# Nanobody variants against a bacterial type 11 methyltransferase

The nanobody covered a patch of a bacterial type 11 methyltransferase where beta strands run beside an exposed loop. The strands offered a valine among polar and charged side chains, while the loop presented a phenylalanine and a leucine followed by acidic residues.

Target sequence, possibly one domain of the protein: MRGRIREEKSMSIRSFMMAKFYDASMRAMEEAGLASWRSELLSCTHGNVLEIGSGTGANLQYYPDSLESLVVTEPDPHMLTILRENIANHSGNIRAERFNANDLQFLDDSFDTVVSTLVLCSVDSPEDTLNEIRRVLKPGGQLVFIEHVIAKETPKLIKWQKFFQPFWIYMCGNCHLTRDTEILISNAGFCFSKIDKLRSSGGPPIVSPTIKGIAINTTDQTCESGT

Starting nanobody (VHH, 124 residues): QVQLQESGGGLVQPGSSLRLSCAASGFDFDKHNMHWVRQAPGKGPEWVSSIRGDESDINYATSVKGRFSISRDNPSKTLYLQMNSLRPEDSAVYYCARDLFGTGEKSPPGTLYRGQGTQVTVSS

Predicted starting complex, target first:
Amino acid sequence: MRGRIREEKSMSIRSFMMAKFYDASMRAMEEAGLASWRSELLSCTHGNVLEIGSGTGANLQYYPDSLESLVVTEPDPHMLTILRENIANHSGNIRAERFNANDLQFLDDSFDTVVSTLVLCSVDSPEDTLNEIRRVLKPGGQLVFIEHVIAKETPKLIKWQKFFQPFWIYMCGNCHLTRDTEILISNAGFCFSKIDKLRSSGGPPIVSPTIKGIAINTTDQTCESGT
Amino acid sequence: QVQLQESGGGLVQPGSSLRLSCAASGFDFDKHNMHWVRQAPGKGPEWVSSIRGDESDINYATSVKGRFSISRDNPSKTLYLQMNSLRPEDSAVYYCARDLFGTGEKSPPGTLYRGQGTQVTVSS
């Protein structure tokens, strides 16, 4: 009895503290500036919009009222339930679907905008996910993104990112601190209309390197042709 | 979980007929408009036909009107496309598609949930 009770409390306390650390870190990042970045970038969305990896719906409040439609996706059934509850509190033409980002069962050329915030750092294959994003985007459609990245310009921080990577994958939802998502987006056939490379505040330094912006689904690769 | 499973495709000669079927699950089938959409290699998707949840409104693309017939069986949650007088230009992957925004509104073709598709090849 005592050993079993102690084990259950120890595991429950450890799991509870890990969840509280993640939640507190995310709240701090939102308050320190991530919410402002969501507001700025999502104001650029238009037409038929798809959001991948929507979680519980942190972006919902920042979308323009003028969208023709918004489809939000989340593969985790528990998060999807919360997402649907939160959608019910928002006006607009919003639907939630359970899809993995690497297998979006939509037709080619379906959306004007795809939104990815803190998703490409966490998917198993960012290449497959980006290929699906490009497939479902109309020609000339836009990818709006905010993503954690490797600190390419800071060798000391790269070493710390690499050192803590296994822990971060385990603790924080498969987040890969060492991905060069800028190169991944470019290699998938996107051209950046806007890209900001900066550090987020409010969270651990190893997640502070961030890119945010807008990438265009180009069919003729004109953005690369002049070099 | 929403699932759409198309079947009935194949290789046929010009002038032949095929009947495509789509088994639907994971949603209120009779509450949704259903569509057929096709995609030939190297081309964008082409809308083919639609049928309202209560079957009161049926539409066809001009390229297939008079040759194709869409139908549904709501008790069995099945969508059909009867394709007659098939032509080589009808060769494509045919997708069963659910309207994401329900029976009350006409959906733009680009916001449809699709199945895996079935290949139709009409060889001359």
């Amino acid at each position: 009895m005592r050993g079993r009770i102690r084990e259950e409390k120890s595991m429950s306390i450890r799991s509870f503290m890990m969840a509280k650390f993640y939640d507190a870190s995310m709240r701090a990042m939102e308050e320190a500036g991530l919410a402002s970045w969501r507001s700025e970038l999502l104001s650029c969305t238009h037409g038929n919009v798809l959001e991948i990896g929507s979680g519980t719906g942190a972006n919902l409040q920042y979308y323009p009222d003028s969208l023709e439609s918004l489809v939000v996706t989340e593969p985790d059934p528990h998060m999807l339930t919360i997402l649907r509850e939160n959608i019910a509190n928002h006006s607009g033409n919003i639907r939630a679907e359970r899809f993995n980002a690497n297998d979006l069962q939509f037709l080619d050329d379906s959306f004007d905008t795809v939104v990815s915030t803190l998703v490409l750092c966490s998917v198993d294959s960012p290449e497959d996910t980006l290929n699906e994003i490009r497939r479902v985007l109309k020609p000339g459609g836009q990818l709006v993104f905010i993503e954690h990245v490797i600190a390419k310009e800071t060798p000391k921080l790269i070493k710390w990112q690499k050192f803590f990577q296994p822990f971060w994958i385990y603790m924080c939802g498969n987040c890969h601190l060492t991905r060069d998502t800028e190169i991944l987006i470019s290699n998938a056939g996107f051209c950046f209309s806007k890209i900001d490379k900066l550090r987020s505040s409010g969270g651990p330094p190893i997640v502070s390197p961030t890119i945010k912006g807008i990438a265009i689904n180009t069919t003729d690769q004109t953005c690369e042709s002049g070099t | 979980q929403v699932q759409l499973q198309e079947s009935g495709g194949g290789l046929v000669q010009p002038g032949s007929s095929l009947r495509l079927s789509c088994a639907a699950s994971g949603f209120d089938f009779d509450k949704h408009n259903m569509h057929w959409v096709r995609q030939a290699p190297g081309k964008g998707p082409e809308w083919v036909s639609s049928i309202r949840g209560d079957e009161s409104d049926i539409n066809y693309a001009t390229s297939v009107k008079g040759r194709f017939s869409i139908s549904r069986d709501n008790p069995s949650k099945t969508l059909y496309l009867q394709m007659n007088s098939l032509r080589p230009e009808d060769s494509a992957v045919y997708y069963c598609a659910r309207d994401l925004f329900g029976t009350g509104e006409k959906s733009p073709p680009g916001t449809l949930y699709r199945g895996q598709g079935t290949q139709v090849t009409v060889s001359s």

All structures and binding outcomes here came from computation, and none from experiment. Residues are numbered sequentially along each chain, without an antibody numbering scheme.

In the starting model, the binder's third complementarity-determining region (CDR3) met the strands through Arg98, Leu100 and Phe101. On the loop side, target Leu107 lay among binder Val37, Pro45, Tyr95, Leu112 and Arg114, most of them framework residues. Each mutant was made from, and compared with, the best design up to that point, called the parent.

## 1. L100Y/L112R

The paired CDR3 changes L100Y/L112R were computed to be strongly unfavorable. In the parent, binder Leu100 rested against target Val71, Glu97 and Phe106 and made a backbone hydrogen bond to target Arg95, while binder Leu112 touched target Leu107. The mutant could not be placed reliably on the target. Tyrosine may have crowded the first site, and arginine would have brought a charge to a hydrophobic contact at the second, but their effects could not be separated. Both leucines were retained.

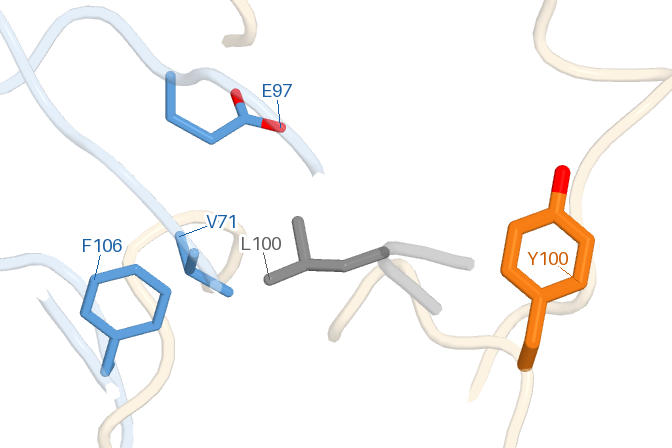
L100Y is laid onto the parent's pose, with the old side chain in gray, the new one in orange, and target Val71, Glu97 and Phe106 in blue. Only one of the repeated predictions is pictured each time, with dashes for its possible hydrogen bonds; only those that persist from model to model count as bonds in the text.

## 2. F101I

F101I was predicted to diminish binding greatly. The ring of binder Phe101, in CDR3, had lain across target Ser69, Val71, Asn93 and Arg95, and with isoleucine no dependable binding arrangement emerged. Isoleucine is hydrophobic too, but it is smaller and branches close to the backbone, so hydrophobicity alone was probably insufficient here. The parent was kept.

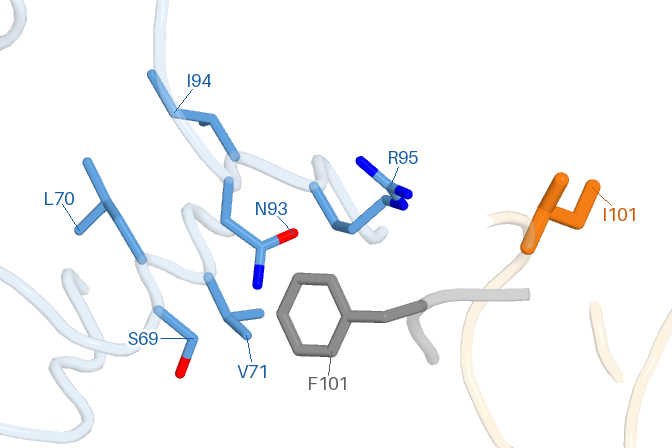
F101I is overlaid on the parent's pose beside target Ser69, Val71, Asn93 and Arg95.

## 3. F101P

The calculation disfavored F101P, and the change was dropped. Proline removed the aromatic ring that had covered target Val71 and its neighbors, and it also restricts the backbone and lacks an amide hydrogen. The mutant's position on the target was uncertain, so contacts could not explain why the penalty was smaller than for isoleucine.

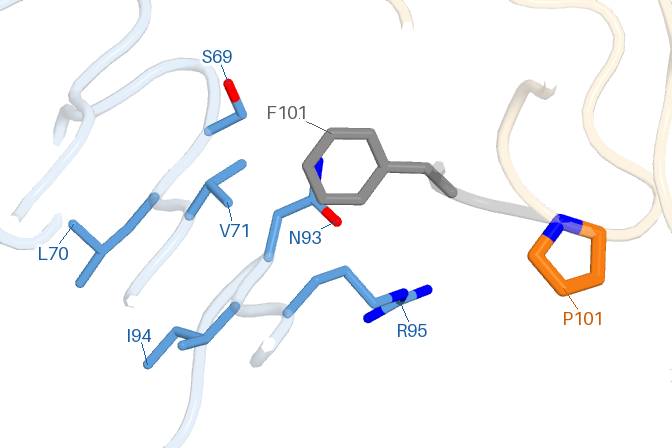
F101P is superimposed on the parent's pose near target Ser69, Val71, Asn93 and Arg95.

## 4. F101T

F101T was computed to be highly unfavorable. Threonine's hydroxyl could in principle pair with target Ser69 or Asn93, but the model gave no trustworthy complex. Such a short side chain probably could not span the surface that phenylalanine had covered, and the parent stood.

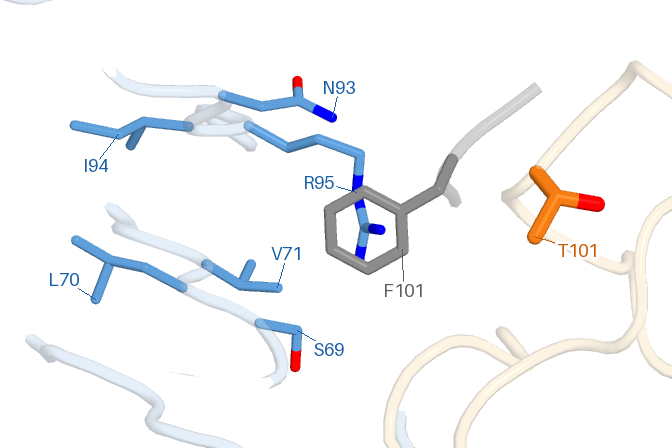
F101T is shown with target Ser69, Val71, Asn93 and Arg95.

## 5. E105Y

Elsewhere in CDR3, E105Y was strongly disfavored by the calculation. Binder Glu105 had no persistent contact with the target, yet the tyrosine mutant lacked a well-defined binding position. Direct contacts did not explain this. Exchanging a charged side chain for a large aromatic one may have altered the conformation of CDR3. Glutamate was retained.

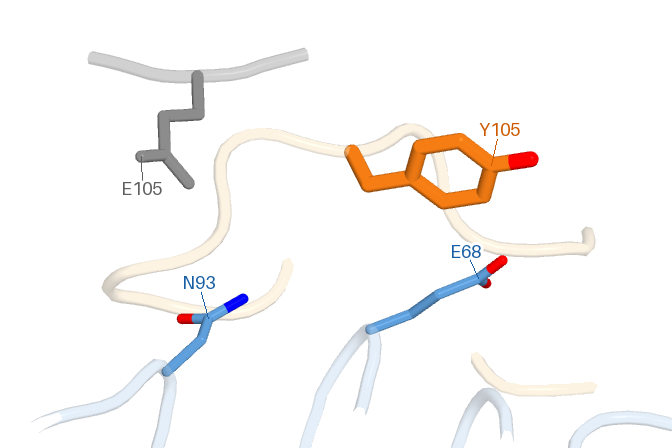
E105Y is laid onto the parent's pose, with target Glu68 and Asn93 drawn.

## 6. F101L/P109I

Together, F101L/P109I were predicted to diminish binding sharply. Leucine replaced the binder's ring over the target strands, while isoleucine replaced CDR3 Pro109, which had only grazed target Leu107. The resulting complex was too uncertain for new contacts to be read. This mutant alone could not show which change was responsible, and neither was carried forward.

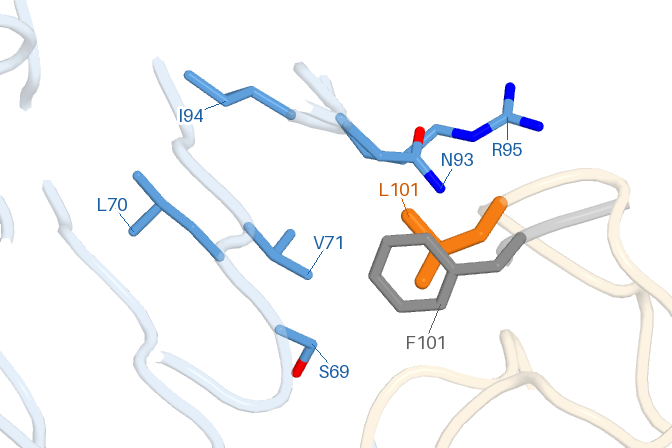
F101L is shown near target Ser69, Val71, Asn93 and Arg95.

## 7. F101N

F101N was heavily disfavored by the calculation, leaving the parent in place. Asparagine has a planar amide, but it is much smaller and more polar than a phenyl ring, and the mutant found no convincing placement. Although target Ser69, Asn93 and Arg95 are polar, they seemed to serve, with Val71, mainly as a surface for the ring to lie on.

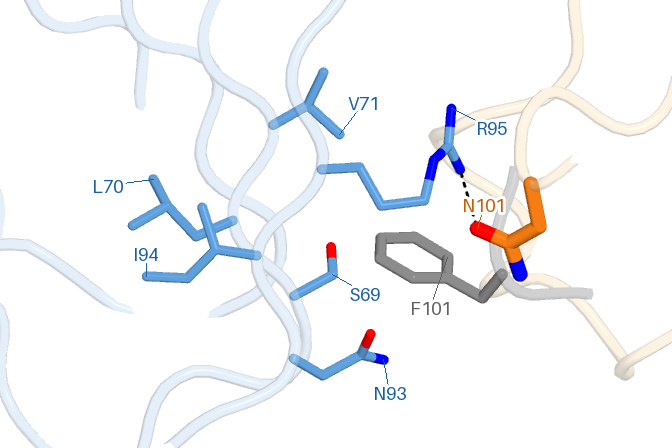
F101N appears alongside target Ser69, Val71, Asn93 and Arg95.

## 8. F101L/L112V

The combination F101L/L112V was computed to be very unfavorable. Both changes kept hydrophobic character while shrinking a CDR3 side chain, one over target Val71 and the other beside target Leu107. No reliable complex was obtained. Looser packing at both sites was a plausible cause, although neither change was tested alone. The pair was discarded.

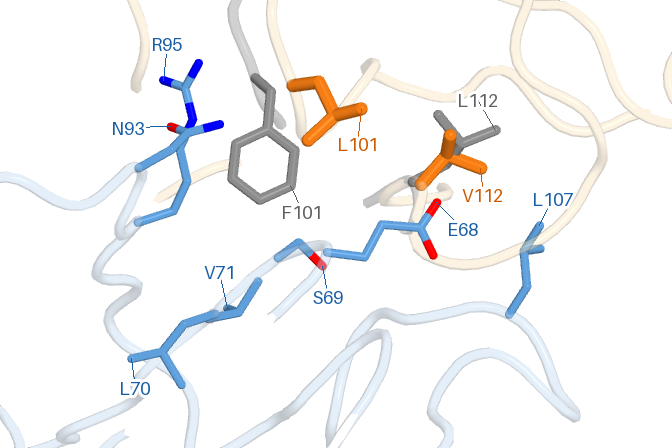
F101L/L112V is shown with target Ser69, Val71, Asn93, Arg95 and Leu107.

## 9. F101E

F101E was predicted to diminish binding by a large margin and was not kept. Glutamate might have formed a salt bridge with target Arg95, but there was no dependable model to support one. The change gave up the ring's broad contact and would have put a charge near target Val71, where shedding water was likely costly.

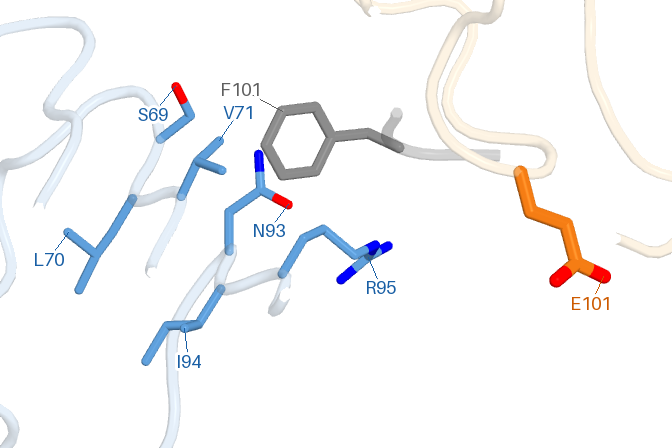
F101E is overlaid on the parent's pose next to target Ser69, Val71, Asn93 and Arg95.

## 10. F101W

F101W was computed to be unfavorable, though less severely than most changes at this position. Tryptophan preserved an aromatic face for the surface around target Val71 and Arg95, but the mutant's placement remained doubtful. The larger indole may have fitted poorly. Since proline also drew a milder penalty, aromaticity alone did not explain the order of the replacements. Binder Phe101 stayed.

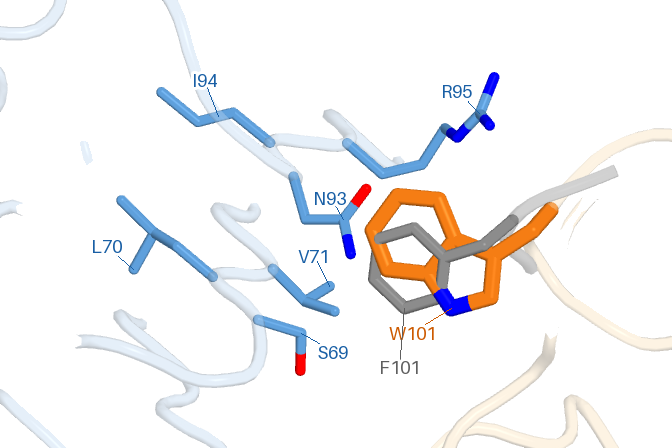
F101W is drawn with target Ser69, Val71, Asn93 and Arg95.

## 11. P109I

On its own, P109I was strongly disfavored by the calculation and was dropped. Binder Pro109 had made only glancing contact with target Leu107, yet with isoleucine the nanobody could no longer be positioned with confidence. A side chain branched at its beta carbon may have suited this part of CDR3 poorly. This change could have sufficed for the loss in mutant 6, which therefore said little about F101L.

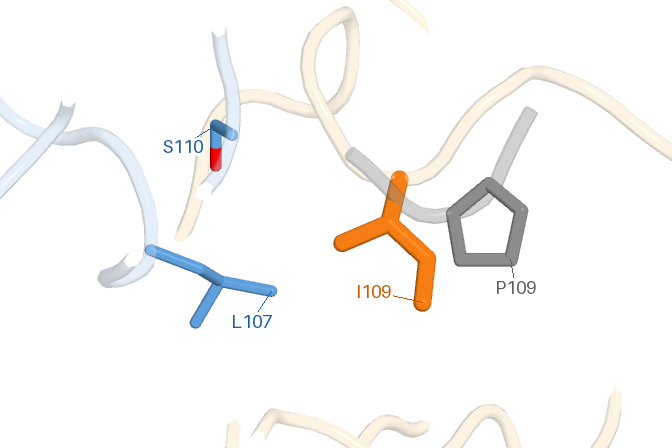
P109I is shown beside target Leu107 and Ser110.

## 12. P109L

P109L was predicted to boost binding greatly, and this mutant became the parent. Where proline had just brushed target Leu107, binder Leu109 settled against both Leu107 and Ser110 of the target. Nearby, binder Arg114 gained packing with target Gln105, while binder Tyr113 lost its hydrogen bond to that residue.

Leucine and isoleucine are the same size and similarly hydrophobic, so their opposite outcomes pointed to shape. Leucine branches one carbon farther from the backbone, which probably let it reach the target loop without crowding its own chain.

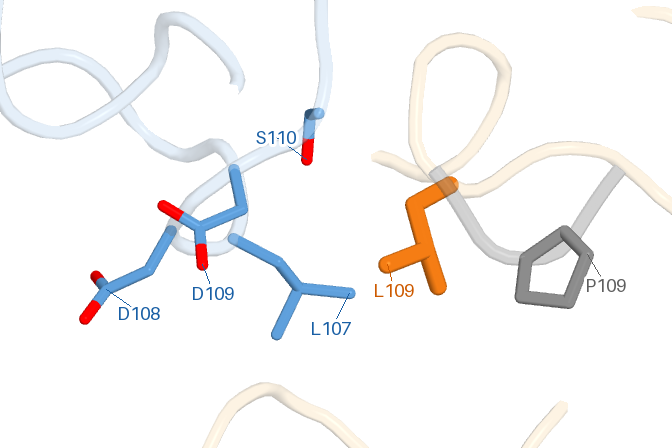
P109L is shown with target Leu107, Asp108, Asp109 and Ser110.

## 13. L100E

Made on the parent carrying P109L, L100E was computed to be strongly unfavorable. Binder Leu100 had nestled against target Val71, Glu97 and Phe106, whereas the mutant had no credible bound position. Glutamate would have faced both nonpolar side chains and the like charge of target Glu97, a probable double penalty. Leucine was retained.

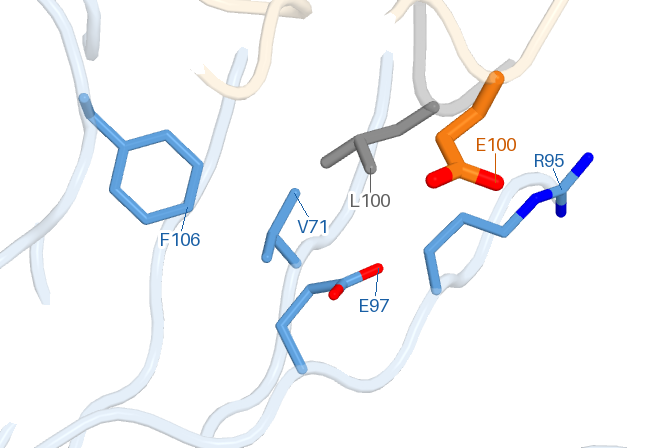
L100E is laid onto the parent's pose among target Val71, Arg95, Glu97 and Phe106.

## 14. S107P

The calculation favored S107P, which joined P109L in the parent. Neither serine nor proline at binder position 107, in CDR3, made lasting contact with the target, although binder Arg114 gained a backbone hydrogen bond to target Gln105. The benefit was presumably indirect. Proline limits backbone rotation and may have helped hold CDR3 in its bound shape.

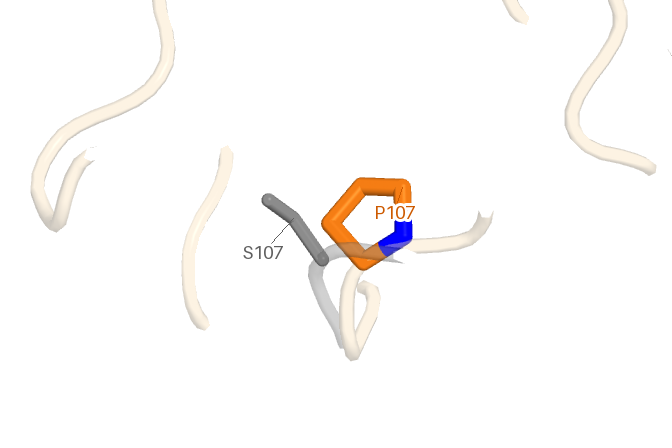
S107P is shown with no target residue close enough to be drawn.

## 15. K31E/Y113T

K31E/Y113T was predicted to boost binding, and both changes were carried forward. Binder position 31, in CDR1, had no stable target contact as either lysine or glutamate. In CDR3, binder Tyr113 had leaned on target Phe99 and Gln105, whereas Thr113 met target Glu97, Phe99 and Phe106. Some contacts were lost elsewhere: binder Pro45 with target Leu107, binder Phe101 with target Ile94, and the hydrogen bond that binder Arg114 had gained in mutant 14.

The smaller threonine may have allowed a closer fit between the target's strand and loop. The charge reversal in CDR1 could also have contributed from a distance, so neither change could be given the credit.

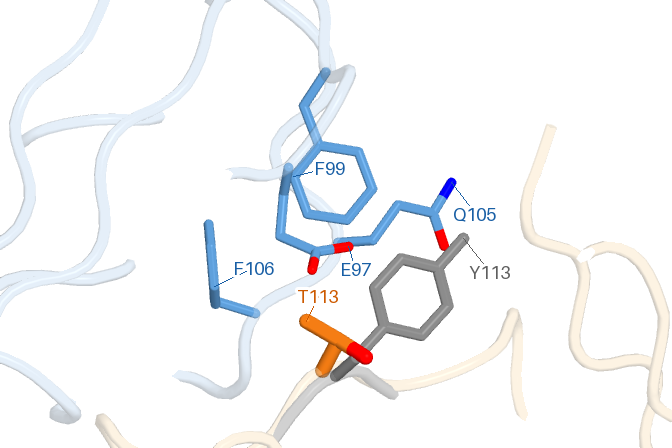
Y113T is shown with target Glu97, Phe99, Gln105 and Phe106.

## 16. G102N

G102N was computed to be about neutral, and the parent was kept. Although this CDR3 position directly followed binder Phe101, neither glycine nor asparagine engaged the target steadily. The site apparently had room for a small polar side chain but offered it no partner.

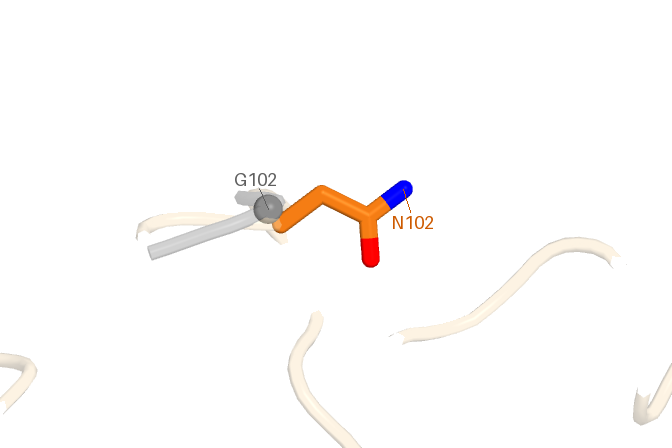
G102N is shown without target residues, as none lies near enough to be drawn.

## The final design

The best design carried K31E/S107P/P109L/Y113T. It was predicted to bind far better than the starting nanobody, and its interface was modelled with confidence.

Final sequence: QVQLQESGGGLVQPGSSLRLSCAASGFDFDEHNMHWVRQAPGKGPEWVSSIRGDESDINYATSVKGRFSISRDNPSKTLYLQMNSLRPEDSAVYYCARDLFGTGEKPPLGTLTRGQGTQVTVSS

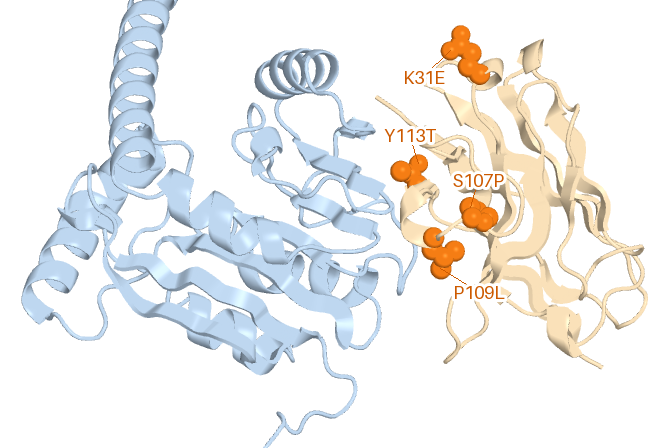
The whole final complex is shown with the target in pale blue, the binder in pale orange, and the side chains of K31E/S107P/P109L/Y113T as orange spheres.

## What this target wants from a binder

Over the strands, the predictions favored phenylalanine at binder position 101 and leucine at 100, both against target Val71, with binder Arg98 forming a salt bridge to target Glu97. No replacement tried at 101 matched phenylalanine, whether aliphatic, polar, acidic or a larger aromatic.

At the loop, they favored a hydrophobic surround for target Leu107, supplied by binder Val37, Tyr95, Leu112 and Leu109, the last giving the largest predicted gain. Hydrogen bonds bordered this patch, from binder Gln39 to target Asp108, binder Gly110 to target Ser110, binder Arg114 to the backbone of target Gln105 and Phe106, and binder Gln116 to target Gln105. Those hydrogen-bonding positions were never varied, and the effect of binder Arg114 lying near the like-charged target Arg135 was also untested. Proline at binder position 107 was favored, as was threonine at 113 when paired with glutamate at 31.

The predictions argued against replacing binder Phe101, and against glutamate at 100, isoleucine at 109 and tyrosine at 105. Changes to binder Leu112 were disfavored too, though only tested in pairs. Overall, they favored hydrophobic side chains closely matched in shape to both patches, and care even with CDR3 residues that did not touch the target.